# Substitutions in a minibinder against a bacterial ferredoxin-type protein

A cysteine flanked by two alanines marks the binding site on the target, a bacterial 2Fe-2S ferredoxin-type domain-containing protein. Its loop lies beside an acidic helix, and a helical minibinder of 83 residues spans both. All structures and binding effects here come from computation rather than measurement.

Target sequence: MPNIIFIQPDKSEQHISVTSGTSVKDGAVDNSVVGIDANCGGSCACATCHIYIAPEWVGKIEGAEEEENDLLDSATNVQDNSRLSCQIVMTDAMDGLKVYVPVSA

Starting binder sequence: SEAYEREIIFRNARRIGLLDELLRLLRESPDALIAMIQAYRLNIKMHRGELTQEDKALFSRVGEKHYPIMMIIIKVNKYMREQ

Structure prediction before any mutation:
């Protein structure tokens, strides 16, 4: 089961194991990770599942599609490494994926 | 102000080539016009970091029921911010 590492704004870490095929958002919500909102739904409509991908991981995972980038444009504090966690589906190759939870606005 | 919002939405949807599709979608459902206005307002609030928990739930429901309208509105609002 691949692991996801969530880094909170206070630098604390949460290590979550998920089955391959689980989204980063679902892993976070199912394990009560603070700052990632269950209300986003599968459509990713509200961009409330916004995260930053750790720099060492950015080139190792598939980039965002056009619709994700359009939705991200509406989010606050967007950076080059911003993603919507509902759009990132874990595979075994992604074991140890590190993401940062944005500061809540 | 809802009438003003509709004018802004339609004008800018035309500018990016999406007005005909938007109007077609608005005719398909009795709540589509309300959903369009909700998506417009919610997306603005999202960009400003002002969504409440109720706003997030509503936006998720709008996205689930009226996804094509919501995406047109997101593109309209993105275009407007870039002008």
């Amino acid at each position: 089961m691949p692991n996801i590492i969530f880094i909170q704004p206070d630098k604390s870490e949460q290590h979550i194991s998920v089955t391959s095929g689980t989204s980063v958002k679902d892993g976070a919500v199912d394990n009560s990770v603070v700052g990632i909102d269950a209300n986003c739904g599968g459509s990713c409509a509200c961009a409330t599942c916004h995260i930053y991908i750790a720099p060492e991981w950015v080139g190792k995972i598939e980039g965002a599609e056009e619709e994700e980038n359009d939705l991200l444009d509406s989010a606050t504090n967007v950076q080059d490494n911003s993603r919507l966690s509902c759009q990132i589906v874990m595979t075994d190759a992604m074991d140890g994926l590190k993401v940062y939870v944005p500061v809540s606005a | 102000s809802e009438a003003y919002e509709r004018e802004i939405i339609f004008r800018n949807a035309r500018r990016i080539g999406l007005l005909d599709e938007l109007l077609r979608l608005l005719r398909e459902s009795p709540d589509a016009l309300i959903a369009m206005i909700q998506a417009y307002r919610l997306n603005i609030k999202m960009h400003r970091g002002e969504l409440t928990q109720e706003d997030k739930a509503l936006f998720s429901r709008v996205g689930e029921k009226h996804y094509p309208i919501m995406m047109i509105i997101i593109k309209v609002n993105k275009y407007m911010r870039e002008q």

Each mutant is made from, and compared with, the reference: the best design so far, initially the starting binder. Substitutions always refer to the binder.

## 1. K78A

Binder Lys78, in helix 5, forms a salt bridge with target Asp70 and rests against Asp73. K78A is predicted to be strongly affinity-lowering. The mutant has no reliable docked pose, probably because alanine offers neither charge nor reach toward these aspartates.

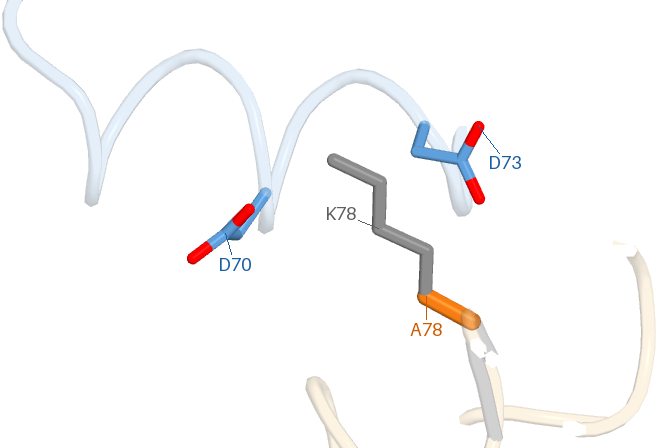
K78A overlaid on the reference pose near target Asp70 and Asp73, with the old side chain gray, the new one orange and target residues blue. Each close-up shows one of several predicted models, with close polar atoms joined by dashes; the text goes by what most predictions agree on, which may be fewer bonds.

## 2. M46P, R48I and M70F

In binder helix 3, Met46 lies against target Cys46, Ala47 and Ser74, while Arg48 makes no lasting contact. Met70, in helix 5, touches target Ala45. The computed call on the three substitutions is highly unfavorable, and the binding mode becomes uncertain. Proline may distort helix 3, but the individual effects cannot be separated.

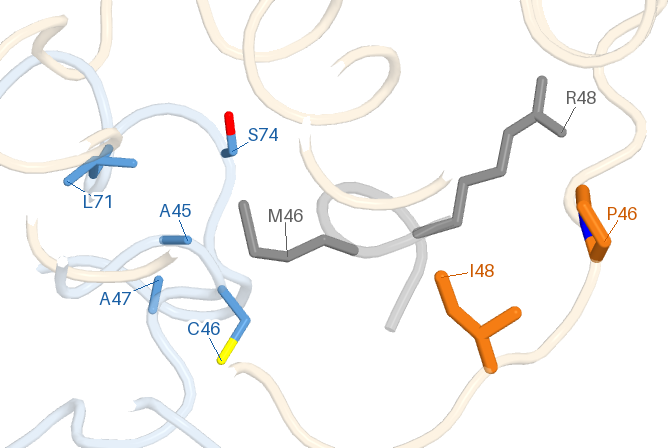
M46P and R48I overlaid on the reference pose near target Cys46, Ala47 and Ser74.

## 3. Y67T and R81Q

Binder Tyr67, in helix 5, contacts target Ser43 and hydrogen-bonds to Glu67. Arg81, further along, pairs with target Asp73 and hydrogen-bonds to Ser74. Bearing both substitutions, the binder is expected to bind much less strongly. No dependable pose emerges; threonine's short reach, the lost positive charge or both could be responsible.

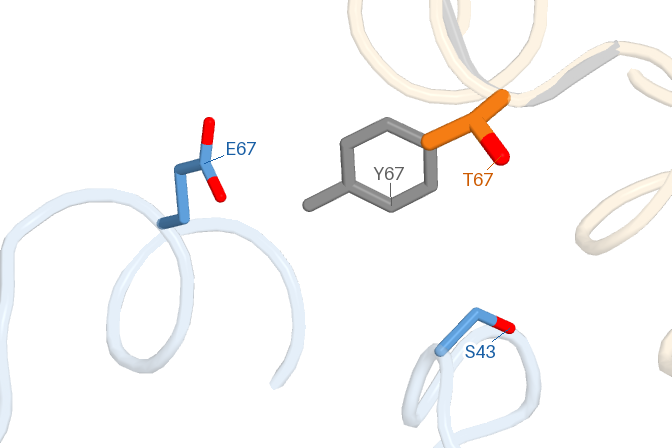
Y67T overlaid on the reference pose near target Ser43 and Glu67.

## 4. H47Q and F59M

Binder His47, in helix 3, grazes target Asp73, Ser74 and Thr76, and Phe59, in helix 4, covers Ala45 and Cys46. The pair is modelled as sharply affinity-lowering. Its placement on the target is unresolved, so contacts cannot show which substitution matters.

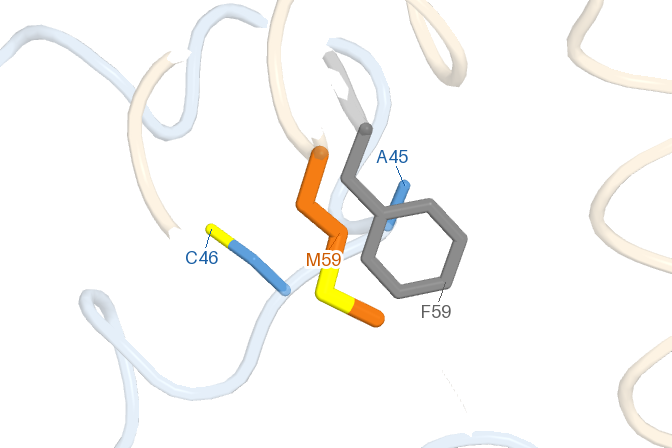
F59M beside target Ala45 and Cys46.

## 5. K56N

Binder Lys56, in helix 4, makes a salt bridge with target Asp37 and leans on Thr48. The predicted effect of K56N on binding is very unfavorable. The mutant does not dock convincingly, plausibly because short, neutral asparagine cannot replace the ion pair.

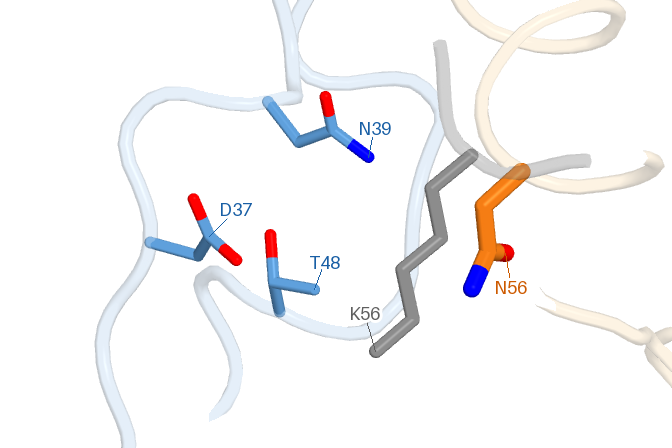
K56N with target Asp37, Asn39 and Thr48.

## 6. H47E

Binder His47 makes only glancing contact around target Asp73 and Ser74. With H47E, the binder is computed to bind far more weakly and loses its well-defined pose. A carboxylate here is likely repelled by Asp73, suggesting that even a marginal position must suit the local charge.

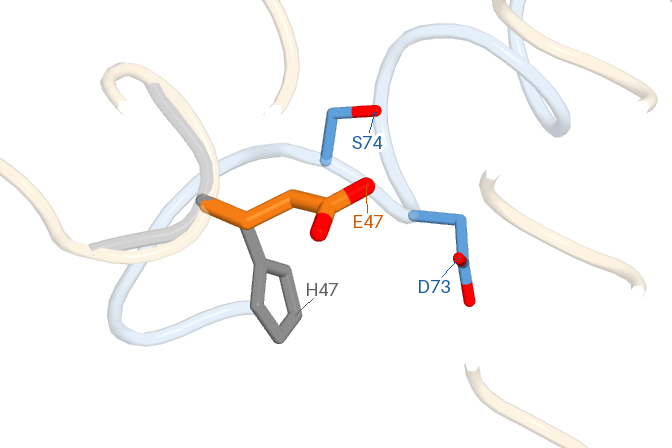
H47E overlaid on the reference pose near target Asp73 and Ser74.

## 7. M46Q and I74V

Binder Met46 sits against target Cys46, Ala47 and Ser74, and Ile74, in helix 5, against Asp70 and Leu71. This mutant is predicted to be affinity-enhancing and becomes the reference.

Binder Gln46 still packs against target Cys46 and Ser74 and adds hydrogen bonds to the backbone of Cys46 and Ala47. Val74 keeps isoleucine's partners. An amide that satisfies exposed loop backbone is a plausible source of the gain, although neither substitution is tested alone.

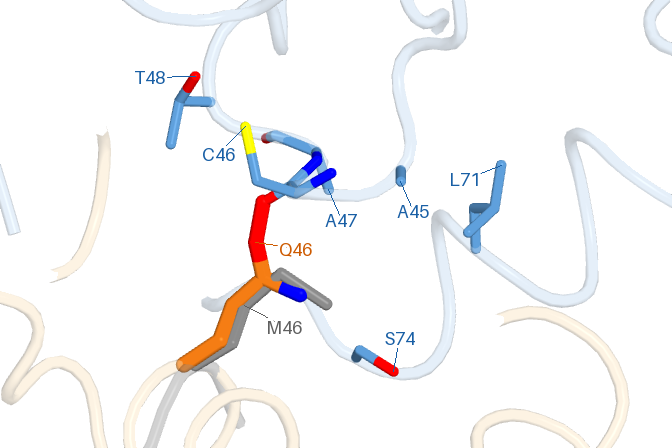
M46Q with target Cys46, Ala47 and Ser74.

## 8. Q46M and Y67N

Binder Gln46 hydrogen-bonds to the target's cysteine loop, while Tyr67 contacts Ser43 and Glu67. For this reversion and substitution together, the computed call is markedly unfavorable. Met46 packs as it originally did, without the hydrogen bonds, and Asn67 only brushes target Ser43, apparently too short to reach Glu67. Both losses may contribute.

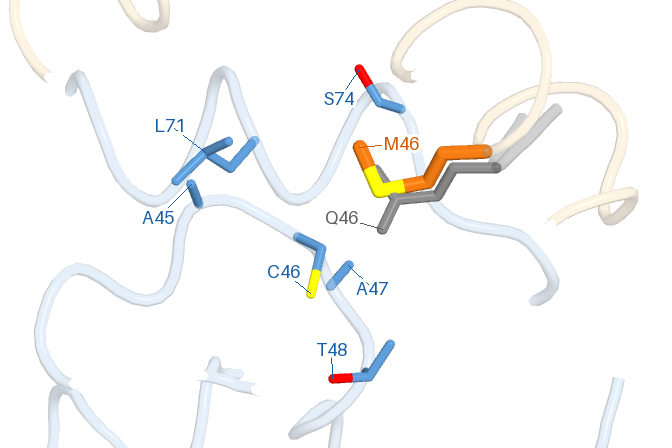
Q46M with target Cys46, Ala47 and Ser74.

## 9. Q53L and K78R

Binder Gln53, in helix 4, hydrogen-bonds to target Asn39, and Lys78 pairs with Asp70. Carrying Q53L and K78R, the binder is expected to bind less strongly. Arg78 retains the salt bridge and the contact with target Asp73, whereas Leu53 scarcely reaches Asn39. The missing hydrogen bond is the likelier cause, though it is not isolated.

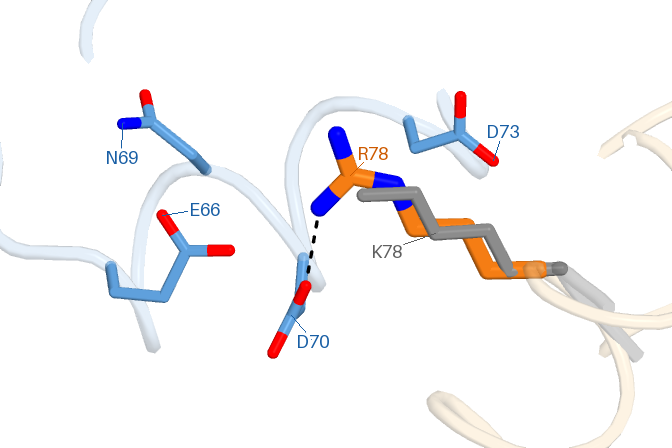
K78R with target Asp70 and Asp73.

## 10. F59L

Binder Phe59 presents its ring to target Ala45 and Cys46. F59L is modelled as affinity-enhancing and joins the reference. Leucine touches the same two residues, so the contacts do not explain the gain; a compact, branched side chain may simply fit the loop better.

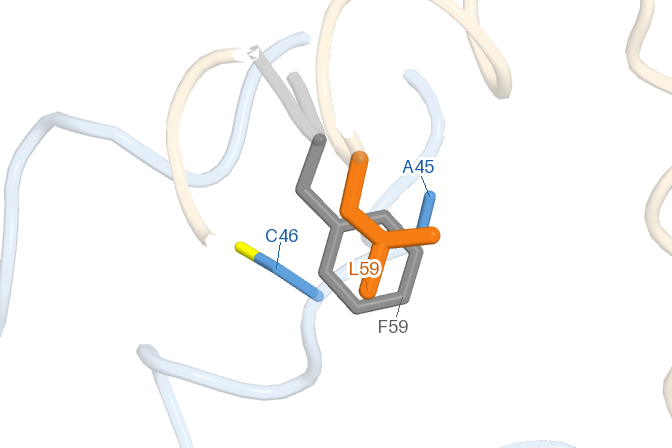
F59L beside target Ala45 and Cys46.

## 11. Y67R

Binder Tyr67 lies against target Ser43 and hydrogen-bonds to Glu67. The predicted call for Y67R is neutral, and the reference keeps tyrosine.

Arginine forms a salt bridge with target Glu67 and hydrogen-bonds to the backbone of Ser43 and Cys44. Elsewhere, binder Met70 leaves target Ala45, and the hydrogen bonding of Gln46 shifts from Cys46 toward Ala47. The new polar contacts may only offset the lost packing.

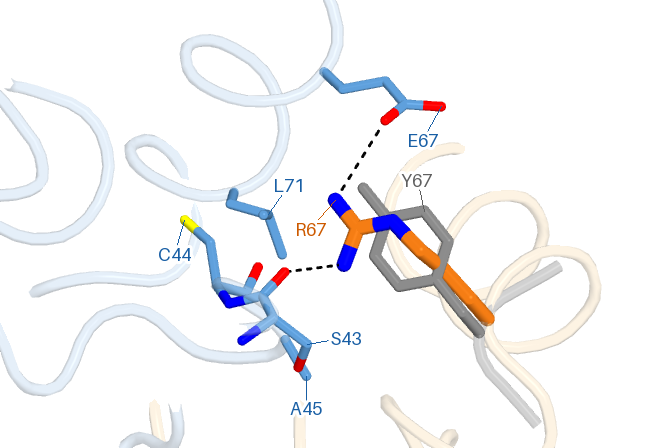
Y67R with target Ser43, Cys44 and Glu67.

## 12. N43R

Binder Asn43, in helix 3, hydrogen-bonds to target Ser74. With N43R, the binder is computed to bind more weakly. Arginine bonds instead to the backbone of target Ala45, and binder Met70 loses contact with that alanine. The longer side chain may be intruding on its neighbors while abandoning a well-matched partner.

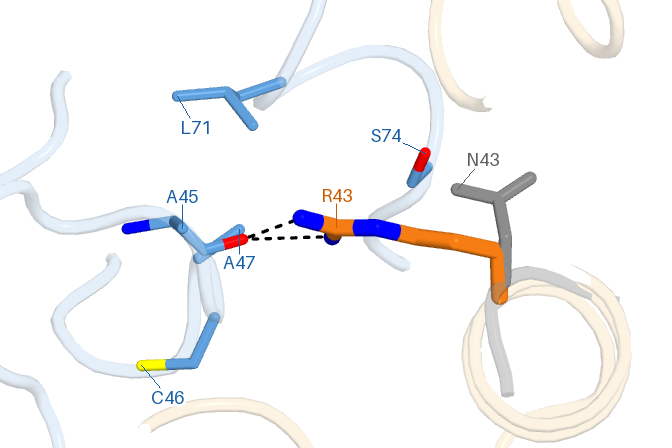
N43R with target Ala45 and Ser74.

## 13. L59M

Binder Leu59 contacts target Ala45 and Cys46. L59M is predicted to be affinity-lowering. Methionine touches only Cys46, while binder Gln46 shifts toward target Ala47 and Lys56 packs against Asp37. Since leucine also outperforms phenylalanine, shape seems to matter here beyond hydrophobicity alone.

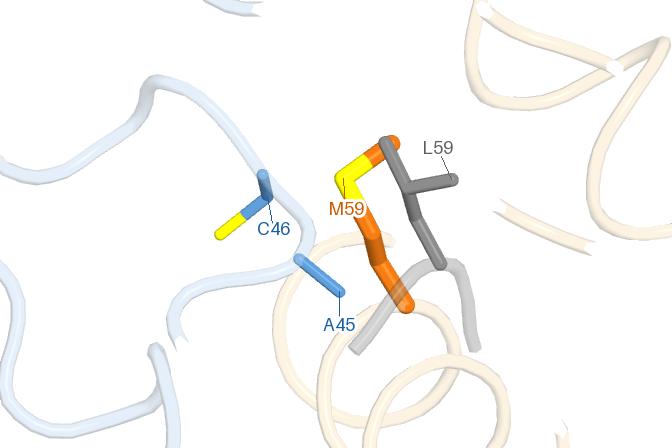
L59M beside target Ala45 and Cys46.

## 14. H47K, Y67R and E82Q

In the current reference, binder His47 hydrogen-bonds to the backbone of target Asp73 and shares a main-chain hydrogen bond with Ser74. Tyr67 contacts target Ser43 and Glu67, and Glu82, in helix 5, has no stable partner. The computed call is favorable, and all three substitutions enter the reference.

Lys47 keeps histidine's bonds, adds one to the backbone of target Ala75 and packs against Ser74. Arg67 repeats its contacts from mutant 11, with Met70 again leaving target Ala45, and Gln82 remains unengaged. Because Y67R alone is neutral, the gain may come from Lys47, from removing the negative charge at 82, or from the combination. All three make the binder more positive opposite an acidic surface.

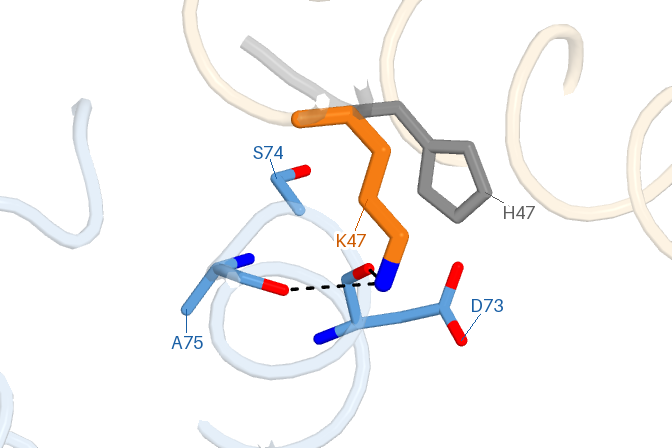
H47K with target Asp73, Ser74 and Ala75.

## 15. R81Y

Binder Arg81 forms a salt bridge with target Asp73. Bearing R81Y, the binder is expected to bind much less strongly. Tyrosine finds no persistent contact, and binder Lys47 loses its bond to target Ala75. Lys78 now pairs with Asp73, but apparently cannot make up for the arginine.

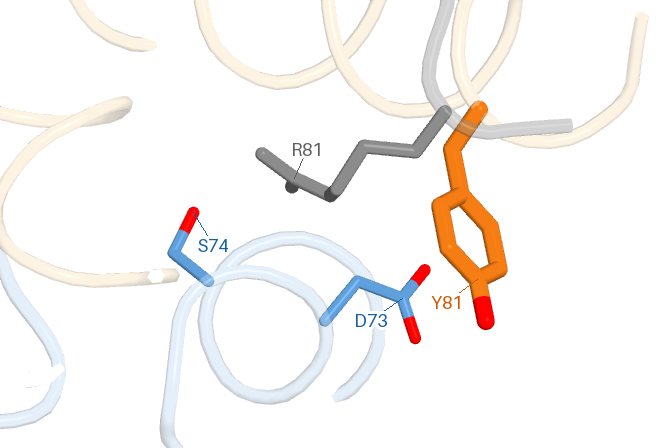
R81Y near target Asp73 and Ser74.

## 16. R81H

The same ion pair, binder Arg81 with target Asp73, is at issue in R81H. This mutant is modelled as strongly affinity-lowering. Histidine makes no lasting contact, binder Lys78 again pairs with target Asp73, and Lys47 again releases Ala75. Shorter and mostly uncharged, histidine probably lacks the reach and charge this position needs.

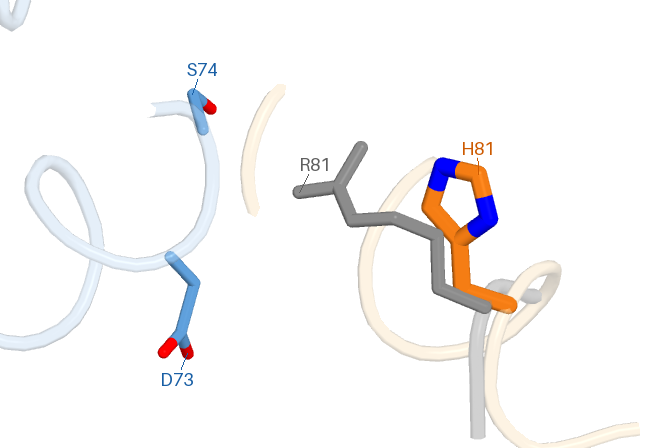
R81H near target Asp73 and Ser74.

## Final design

The best design overall is mutant 14, which carries M46Q, H47K, F59L, Y67R, I74V and E82Q. It has a confidently modelled interface and is predicted to bind far better than the starting binder.

Final binder sequence: SEAYEREIIFRNARRIGLLDELLRLLRESPDALIAMIQAYRLNIKQKRGELTQEDKALLSRVGEKHRPIMMIIVKVNKYMRQQ

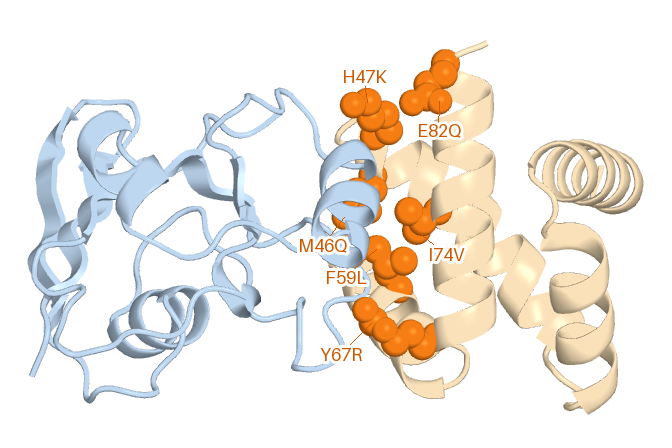
The final complex, with the target pale blue, the binder pale orange and side chains that differ from the start as orange spheres.

## What the target asks of a binder

The predictions favor long, positive side chains opposite the target's aspartates: binder Lys56 for Asp37, Lys78 for Asp70 and Arg81 for Asp73. Position 67 appears to need length and a hydrogen-bond donor for target Glu67, with tyrosine and arginine serving about equally.

Around the target's cysteine loop, the predictions favor leucine at binder position 59 and glutamine at 46. Binder Lys47 engages the backbone from target Asp73 to Ala75, although the benefits of both Gln46 and Lys47 are seen only alongside other substitutions. Binder Asn43 bonds to target Ser74, Gln53 and Ser60 bond to Asn39, and Met71 and Val74 provide nonpolar packing against Leu71.

The substitutions to avoid are those that neutralize binder positions 56, 78 or 81, or place glutamate at 47, arginine at 43 or methionine at 59. Proline at 46, leucine at 53 and short side chains at 67 are also suspect, though each appears only in combination.